# Fitting an antibody to a β-sheet surface on HemY

How does an antibody grip a surface where greasy side chains sit beside charged ones? This site on the heme biosynthesis protein HemY, from a Tissierellia bacterium, is built largely of β-strands and mixes aromatic and aliphatic residues with acids and bases. A binder has to cover nonpolar surface without stranding polar groups away from water.

Target sequence: MLINTTKETVDEIKKVIEEYPEEGSCVRIFLAGMGCSGPAFGLALDERGEKDLYYESEGQGFVMESSFYEEYGDFNIEYADGGYIVRPVNAPAAFNGCASCAGGCN

Starting antibody Fv: VH: QVQLVESGGGLVKPGGSLRLSCAASGFSISGDEMSWVRQAPGKGLEWVGRILSKANSYTTDYAAPVKGRFTFSRDDSKNTLYLQMSSLKTEDTALYYCTTLHIDYGNLKPPYSYWGQGTLVTVSS VL: DIQMTQSPSSLSASVGDRVTITCRASQSILSLLNWYQQKPGKAPKFLIYAASIRAGGVPSRFRGSGSGTDFTLTISSLQPEDFATYYCQQVFTPPYTFGQGTKVEIK

Backbone model:
Amino acid sequence: MLINTTKETVDEIKKVIEEYPEEGSCVRIFLAGMGCSGPAFGLALDERGEKDLYYESEGQGFVMESSFYEEYGDFNIEYADGGYIVRPVNAPAAFNGCASCAGGCN
Amino acid sequence: QVQLVESGGGLVKPGGSLRLSCAASGFSISGDEMSWVRQAPGKGLEWVGRILSKANSYTTDYAAPVKGRFTFSRDDSKNTLYLQMSSLKTEDTALYYCTTLHIDYGNLKPPYSYWGQGTLVTVSS
Amino acid sequence: DIQMTQSPSSLSASVGDRVTITCRASQSILSLLNWYQQKPGKAPKFLIYAASIRAGGVPSRFRGSGSGTDFTLTISSLQPEDFATYYCQQVFTPPYTFGQGTKVEIK
Repeated sequence: MLINTTKETVDEIKKVIEEYPEEGSCVRIFLAGMGCSGPAFGLALDERGEKDLYYESEGQGFVMESSFYEEYGDFNIEYADGGYIVRPVNAPAAFNGCASCAGGCN
Repeated sequence: QVQLVESGGGLVKPGGSLRLSCAASGFSISGDEMSWVRQAPGKGLEWVGRILSKANSYTTDYAAPVKGRFTFSRDDSKNTLYLQMSSLKTEDTALYYCTTLHIDYGNLKPPYSYWGQGTLVTVSS
Repeated sequence: DIQMTQSPSSLSASVGDRVTITCRASQSILSLLNWYQQKPGKAPKFLIYAASIRAGGVPSRFRGSGSGTDFTLTISSLQPEDFATYYCQQVFTPPYTFGQGTKVEIK
């Protein structure tokens, strides 16, 4: 498992970890929803579990379930424009064909 | 502090109508999907439907048992969600919750799901 | 519509026990599943989203896992405040159906 990120991105992550110390010190990559342009990925603070793969990049630990990694592979994570962009390394081009929100497309 | 407060429940005869309100405070509903969930006395949770944000053209979806009888609307300027019920049946007797799930995909903040305490609707002859 | 089946319907356990609740979807919902806790006379409390991500303030003894059709909620060391009814909900496609609930009772 490889997670491509930057020092600048990790610096922003560390600020959030300091704000929410009880939520864990690892960053979990997960499927957050199914948008009109395909899967939407998110980041959450968490602890490393027994089913997790672990990778350290720029001094920050990242986790994901092994079955999730088998499906989506390595990730790029970048902080830009006040938010995190989370994408599989080999992501196909996205298409925005519907109005979506958390949890679904109508 | 975040709060959702339902109101407008009461006793109504079969075939009657009732309008529920859900007032939000401590956050703006304008960007959020809003939902209604009901719970009959002593029973489990049942999804009633949802209404999307203005950015999603206020699109609605309803569970089959209520489709055509229930209508959702929202007034984002009043931070309030509405449920208009008509042709009420005894099967509609339940505690009605309004709820939302707020996930900030653009940051690491924990997700929140806000629920009201519910308003009781009793449909009885 | 996607049917959500929880197992067991109820269970009895002691403080300190490991408790496992399962939820099965009638078709794949990927990992788009929420878990809720509800105590009598109270609104449901959000526990887990996206099958495995704890909501803010939820203790680490709660863990969700699974993808596709089979999901679990595990409480690693049951506490007195954990006696409640637990519901799963698929959030893959409307209608966003709930499981029938699992009541966790004190032994």

The structures and effects described here are all model predictions, and none has been checked by experiment. Numbering is sequential along each chain. Antibody residues carry a VH or VL label, and unlabelled residues belong to the target.

At the start, VH L108 in CDR-H3 lies against a hydrophobic cluster that includes V16, L43 and Y84, while the light chain covers F30, L31 and M34. Each round applies one or more substitutions to the best design so far.

## 1. VH Y105N

What happens when a CDR-H3 tyrosine becomes a small, polar asparagine?

Result: Predicted affinity increases, and the substitution is kept. The tyrosine rests against A32, whereas the asparagine lies against G42. Alanine and glycine leave the target's backbone relatively exposed, so a compact polar group may suit this spot better than a large ring.

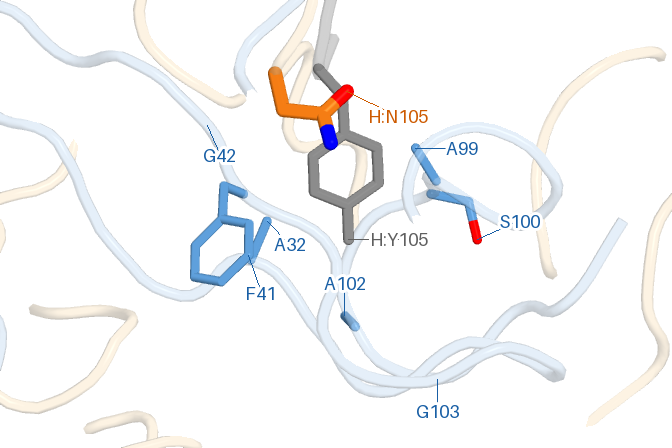
VH Y105N near target A32, F41 and G42, with the old side chain in gray, the new one in orange and target residues in blue. Throughout, dashed lines are the polar contacts of just the one model drawn; only those that persist from model to model count as bonds in the text.

## 2. VL L32V

How does valine compare with leucine at this CDR-L1 position?

Result: Computed binding goes down, so leucine stays. Both side chains touch L31 and G33, but the antibody shifts on the target. Valine is shorter and branches closer to the backbone, so it may reach the same partners only at some cost to the overall fit.

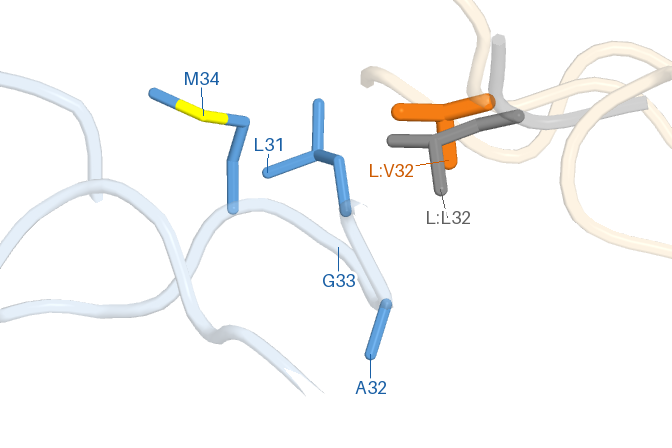
VL L32V beside target L31, A32, G33 and M34.

## 3. VH L101Y and VL A55Q

What do a tyrosine in CDR-H3 and a glutamine in CDR-L2 change?

Result: Predicted affinity is essentially unchanged, and neither is kept. VH position 101 has no stable target contact with either side chain, and VL Q55 gives up the alanine's faint touch on E23. Neither new polar group finds a lasting partner on the target.

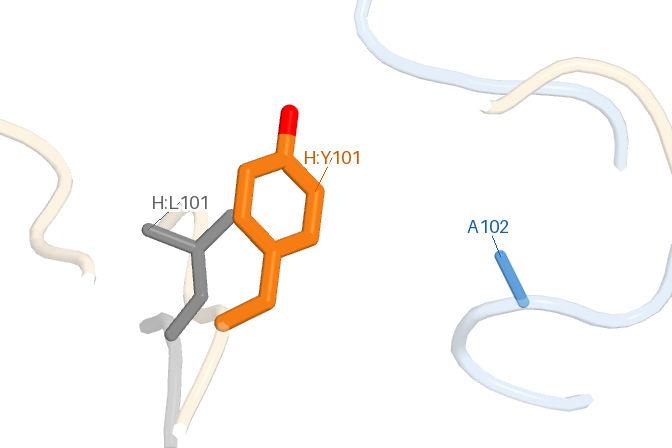
VH L101Y with target A102.

## 4. VL A50V

What is the effect of enlarging a CDR-L2 alanine to valine?

Result: The substitution is predicted to impair binding and is dropped. Alanine already sits against F30, and valine meets the same residue without gaining another. Its extra methyl groups may crowd an already close fit.

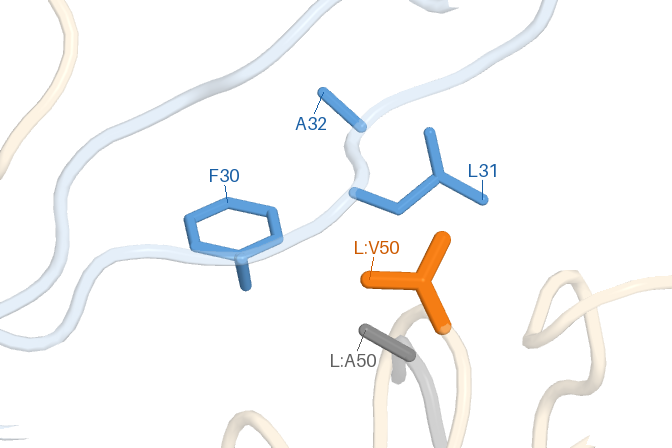
VL A50V next to target F30, L31 and A32.

## 5. VL L30I, L32V and Y96W

What if two CDR-L1 leucines become β-branched residues while CDR-L3 takes a tryptophan?

Result: This variant is expected to be a weaker binder and is set aside. VL I30 adds M34 to its contact with L31, but VL V32 loses G33. VL position 96 has no lasting contact with either ring. The valine is a plausible culprit given round 2, although this combination cannot isolate it.

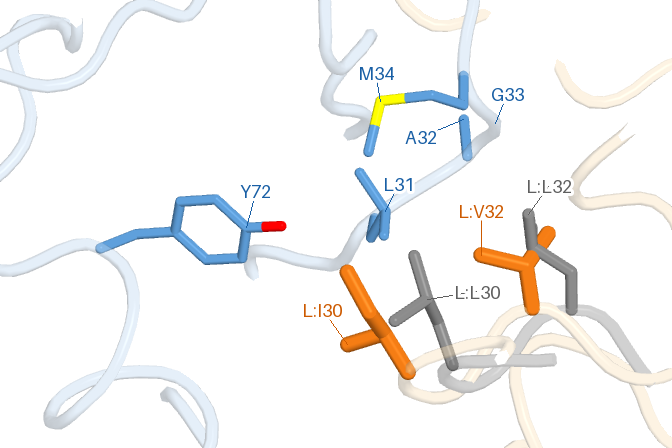
VL L30I and L32V near target L31, G33, M34 and Y72.

## 6. VH G106L and VL Y96P

How does the design respond to leucine in place of a CDR-H3 glycine, plus proline in CDR-L3?

Result: Computed binding stays about level, and the pair is not adopted. The backbone hydrogen bond between VH G106 and Y84 disappears, and neither new residue holds a target contact. The contacts do not explain why that loss carries no apparent cost.

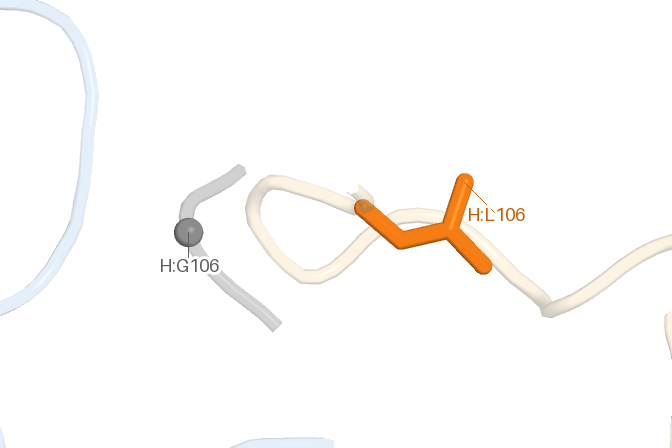
VH G106L, with the old binder overlaid on the new pose and no target residue near enough to draw.

## 7. VH I103L

Does it matter where this CDR-H3 side chain branches?

Result: Predicted affinity hardly moves, and isoleucine remains. It only grazes F30, and leucine has no consistent target contact, so there seems to be little to lose in this pose.

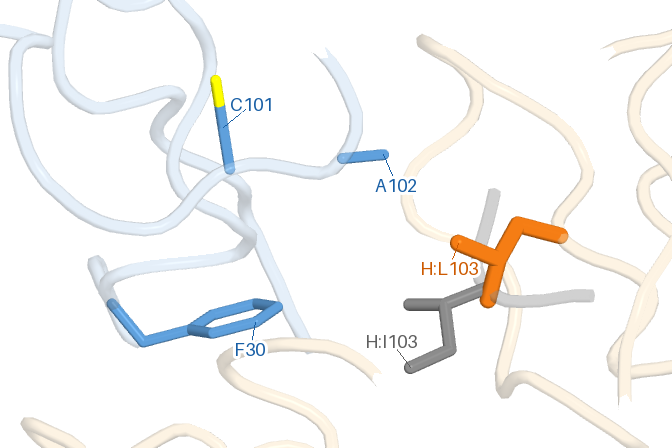
VH I103L with target F30, C101 and A102.

## 8. VL A50G

What happens when the CDR-L2 alanine shrinks to glycine?

Result: Predicted affinity decreases, so alanine is retained. The contact with F30 vanishes and the antibody changes position. Together with round 4, this suggests a narrow size preference: a methyl group reaches F30, glycine falls short, and valine is probably too bulky.

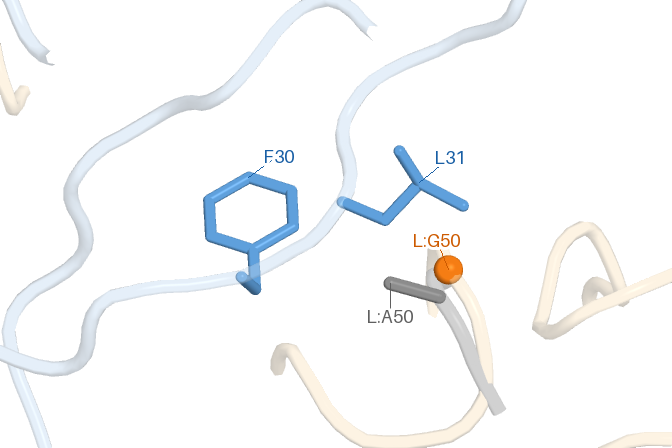
VL A50G beside target F30 and L31.

## 9. VH N107L, VL V91I and VL T93D

What comes of a leucine in CDR-H3 combined with isoleucine and aspartate in CDR-L3?

Result: Computed binding goes up, and all three are carried forward. VH L107 brushes G82, G83 and Y84, where asparagine brushes V16, G82 and Y84. Neither VL position has a stable target contact before or after.

The pose shifts, bringing VH I103 onto A32 while VH P110 leaves E23 and VL I53 leaves A44. The benefit may come from this reseating, but no single substitution can claim it.

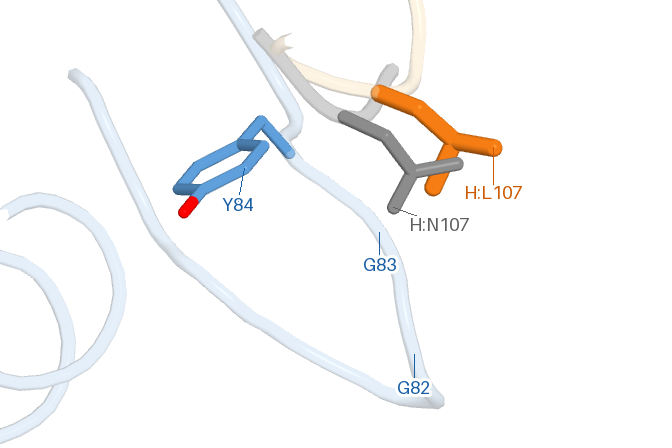
VH N107L near target G82, G83 and Y84.

## 10. VH G31N

Does giving a CDR-H1 glycine an amide side chain make a difference?

Result: Computed binding is much the same, and glycine stays. Neither residue engages the target consistently, which fits a position outside the interface.

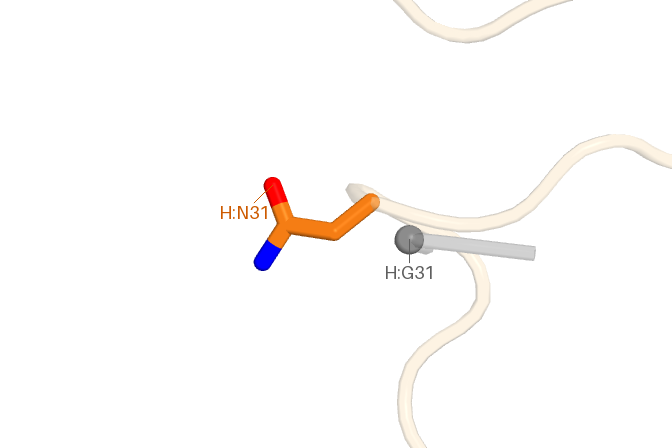
VH G31N, with no target residue close enough to show.

## 11. VH N105L and P110L

How do two more leucines in CDR-H3 fare?

Result: Predicted affinity decreases sharply, and both are discarded. VH position 105 trades its current partners, A40 and A99, for A32, and VH position 110 moves from Y20 to E23. In the altered pose, VL L30 gains M34 and VL Y49 hydrogen-bonds to the A32 backbone, but VH I103 loses F30 and A32. Removing both a polar group and proline's rigidity may reshape the loop unfavorably.

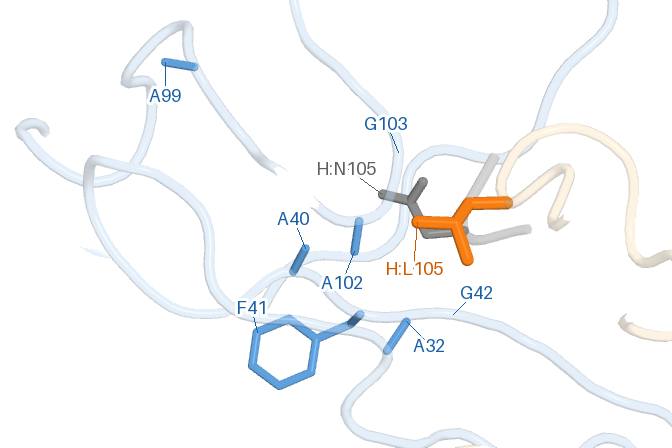
VH N105L among target A32, A40, G42 and A99.

## 12. VH N56Y, VH P110M and VL S52H

What follows from tyrosine in CDR-H2, methionine in CDR-H3 and histidine in CDR-L2?

Result: The trio is predicted to impair binding and is not kept. VH Y56 settles against target N106, but VH M110 loses the proline's contact with Y20, and VL H52 loses the serine's hydrogen bond to E65.

As the antibody moves, VL Y49 gains a hydrogen bond to the A32 backbone, while VH I103 parts from F30 and VH G106 from Y84. The losses appear to outweigh the gains.

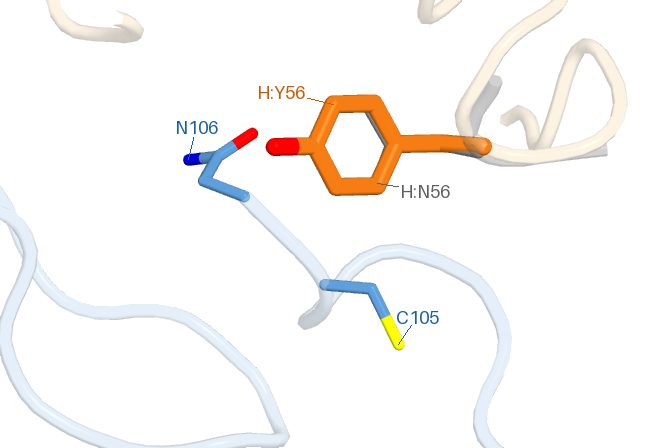
VH N56Y near target C105 and N106, with the old binder overlaid on the new pose.

## 13. VH L108I

What happens when this CDR-H3 leucine is exchanged for its isomer?

Result: The variant is expected to be a stronger binder and becomes the best design so far. Isoleucine keeps V16, L43, A44, L45 and Y84, though it lacks the I13 contact in this model. With no new partner to explain the gain, one possibility is that β-branching suits the shape of this cluster or steadies the loop.

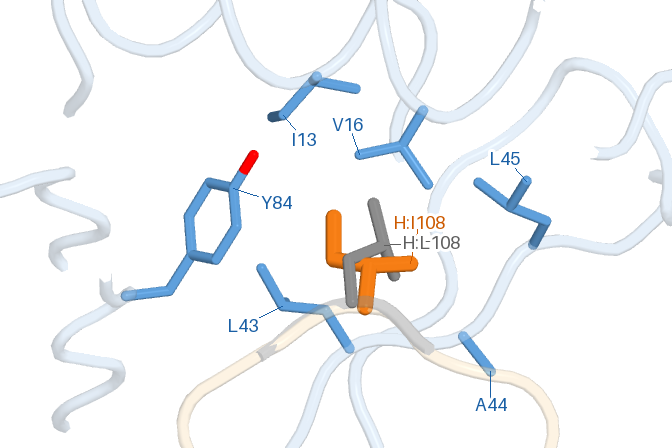
VH L108I among target I13, V16, L43, A44, L45 and Y84.

## 14. VH L52I

What does the same exchange do in CDR-H2?

Result: Predicted affinity holds steady, and leucine stays. Contact with target C101 gives way to glancing touches on S100 and A102, suggesting that exact packing here matters little.

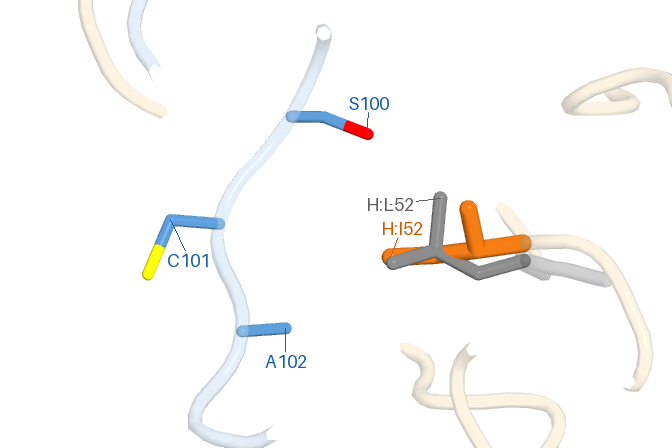
VH L52I beside target S100, C101 and A102.

## 15. VH N105E, VL L30W and VL D93N

How do glutamate in CDR-H3, tryptophan in CDR-L1 and asparagine in CDR-L3 work together?

Result: Computed binding goes down steeply, and none is retained. VH E105 skims the same residues as the asparagine, and VL position 93 still has no stable partner. VL W30 keeps L31 and adds M34, P39, Y72 and F95 as the pose changes. The bulky ring may displace the antibody, or the glutamate may fit poorly, but their effects cannot be separated.

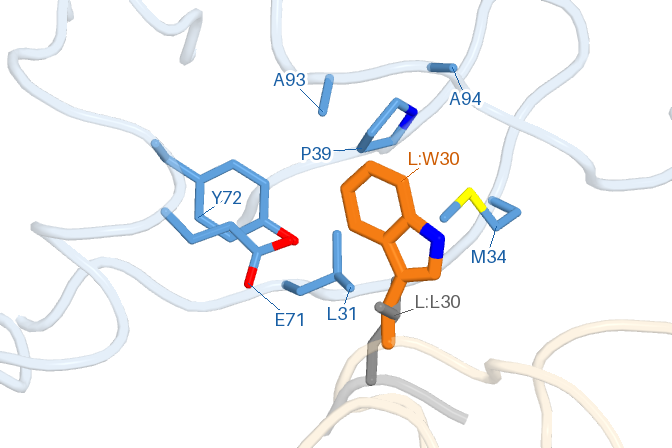
VL L30W near target L31, M34, P39 and Y72.

## 16. VH N105D and VL G56S

What about aspartate at that CDR-H3 position, paired with serine in CDR-L2?

Result: The pair is predicted to improve binding, and both are kept. VH D105 rests against A40, which asparagine only grazes. VL S56 turns glycine's faint contact with E23 into a hydrogen bond, and a hydroxyl is a natural partner for a carboxylate. Either substitution, or both, could supply the gain.

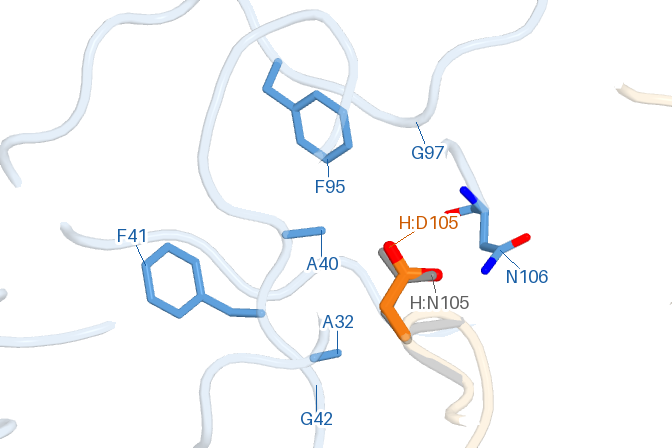
VH N105D with target A32, A40, F41 and G42.

## 17. VH T59N, VH D104A and VL Y49R

What is the effect of asparagine in CDR-H2, alanine in CDR-H3 and arginine in the VL framework?

Result: Predicted affinity decreases greatly, and the set is rejected. VH N59 just reaches A102 and G103, while VH A104 loses the aspartate's light contacts with F30, A32 and G42. VL R49 still meets F30, but puts a charge where an aromatic ring was.

The antibody also shifts. The backbone hydrogen bond to Y84 passes from VH G106 to VH D105, VH G106 pairs with L43, and VH L107 gains V16. Meanwhile, VH I103 loses F30 and VH D105 loses A40. Disturbed packing around F30 may contribute to the drop.

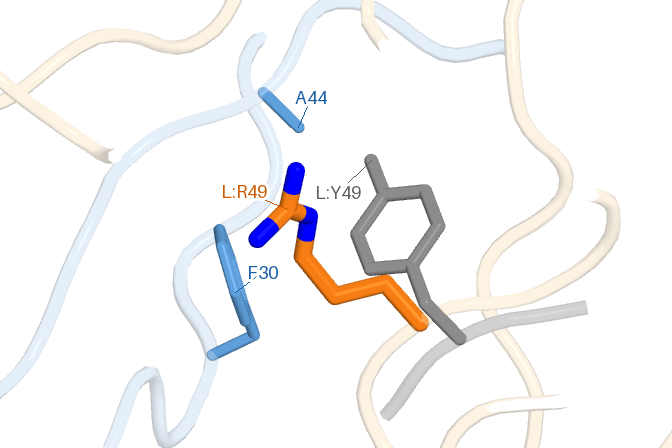
VL Y49R beside target F30 and A44.

## What this target wants

The best design overall comes from round 16 and is expected to be a far stronger binder than the starting antibody. It carries VH Y105D, N107L and L108I, together with VL G56S, V91I and T93D.

Final sequence: VH: QVQLVESGGGLVKPGGSLRLSCAASGFSISGDEMSWVRQAPGKGLEWVGRILSKANSYTTDYAAPVKGRFTFSRDDSKNTLYLQMSSLKTEDTALYYCTTLHIDDGLIKPPYSYWGQGTLVTVSS VL: DIQMTQSPSSLSASVGDRVTITCRASQSILSLLNWYQQKPGKAPKFLIYAASIRASGVPSRFRGSGSGTDFTLTISSLQPEDFATYYCQQIFDPPYTFGQGTKVEIK

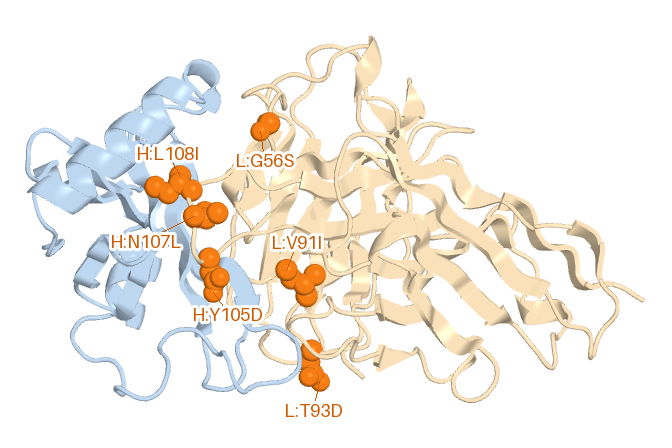
The final complex, with the target in pale blue, the binder in pale orange and side chains that differ from the start as orange spheres.

The predictions favor closely sized nonpolar side chains on two patches. On the first, isoleucine is preferred to leucine at VH 108, which in the final model meets I13, V16, L43, A44, L45 and Y84. On the second, VH I103 and VL Y49, A50 and I53 surround F30, while VL L30, L32 and F92 cover the stretch from L31 to M34. Single substitutions support alanine over glycine or valine at VL 50, and leucine over valine at VL 32.

Around these patches, the models favor short polar residues: asparagine or aspartate at VH 105, and serines at VL 52 and 56 that hydrogen-bond to E65 and E23. VH P110, against Y20 and E23, also seems worth keeping. Apart from the asparagine, these preferences rest on combined substitutions. VH G106 bonds to the Y84 backbone, though one variant loses that bond without a predicted penalty.

The predictions argue against changing the size of VL A50 or shortening VL L32. More tentatively, they disfavor leucine or glutamate at VH 105, tryptophan at VL 30 and arginine at VL 49, each of which appears in a combination with much lower computed binding. On this surface, fit appears to matter more than how much of the target a side chain touches.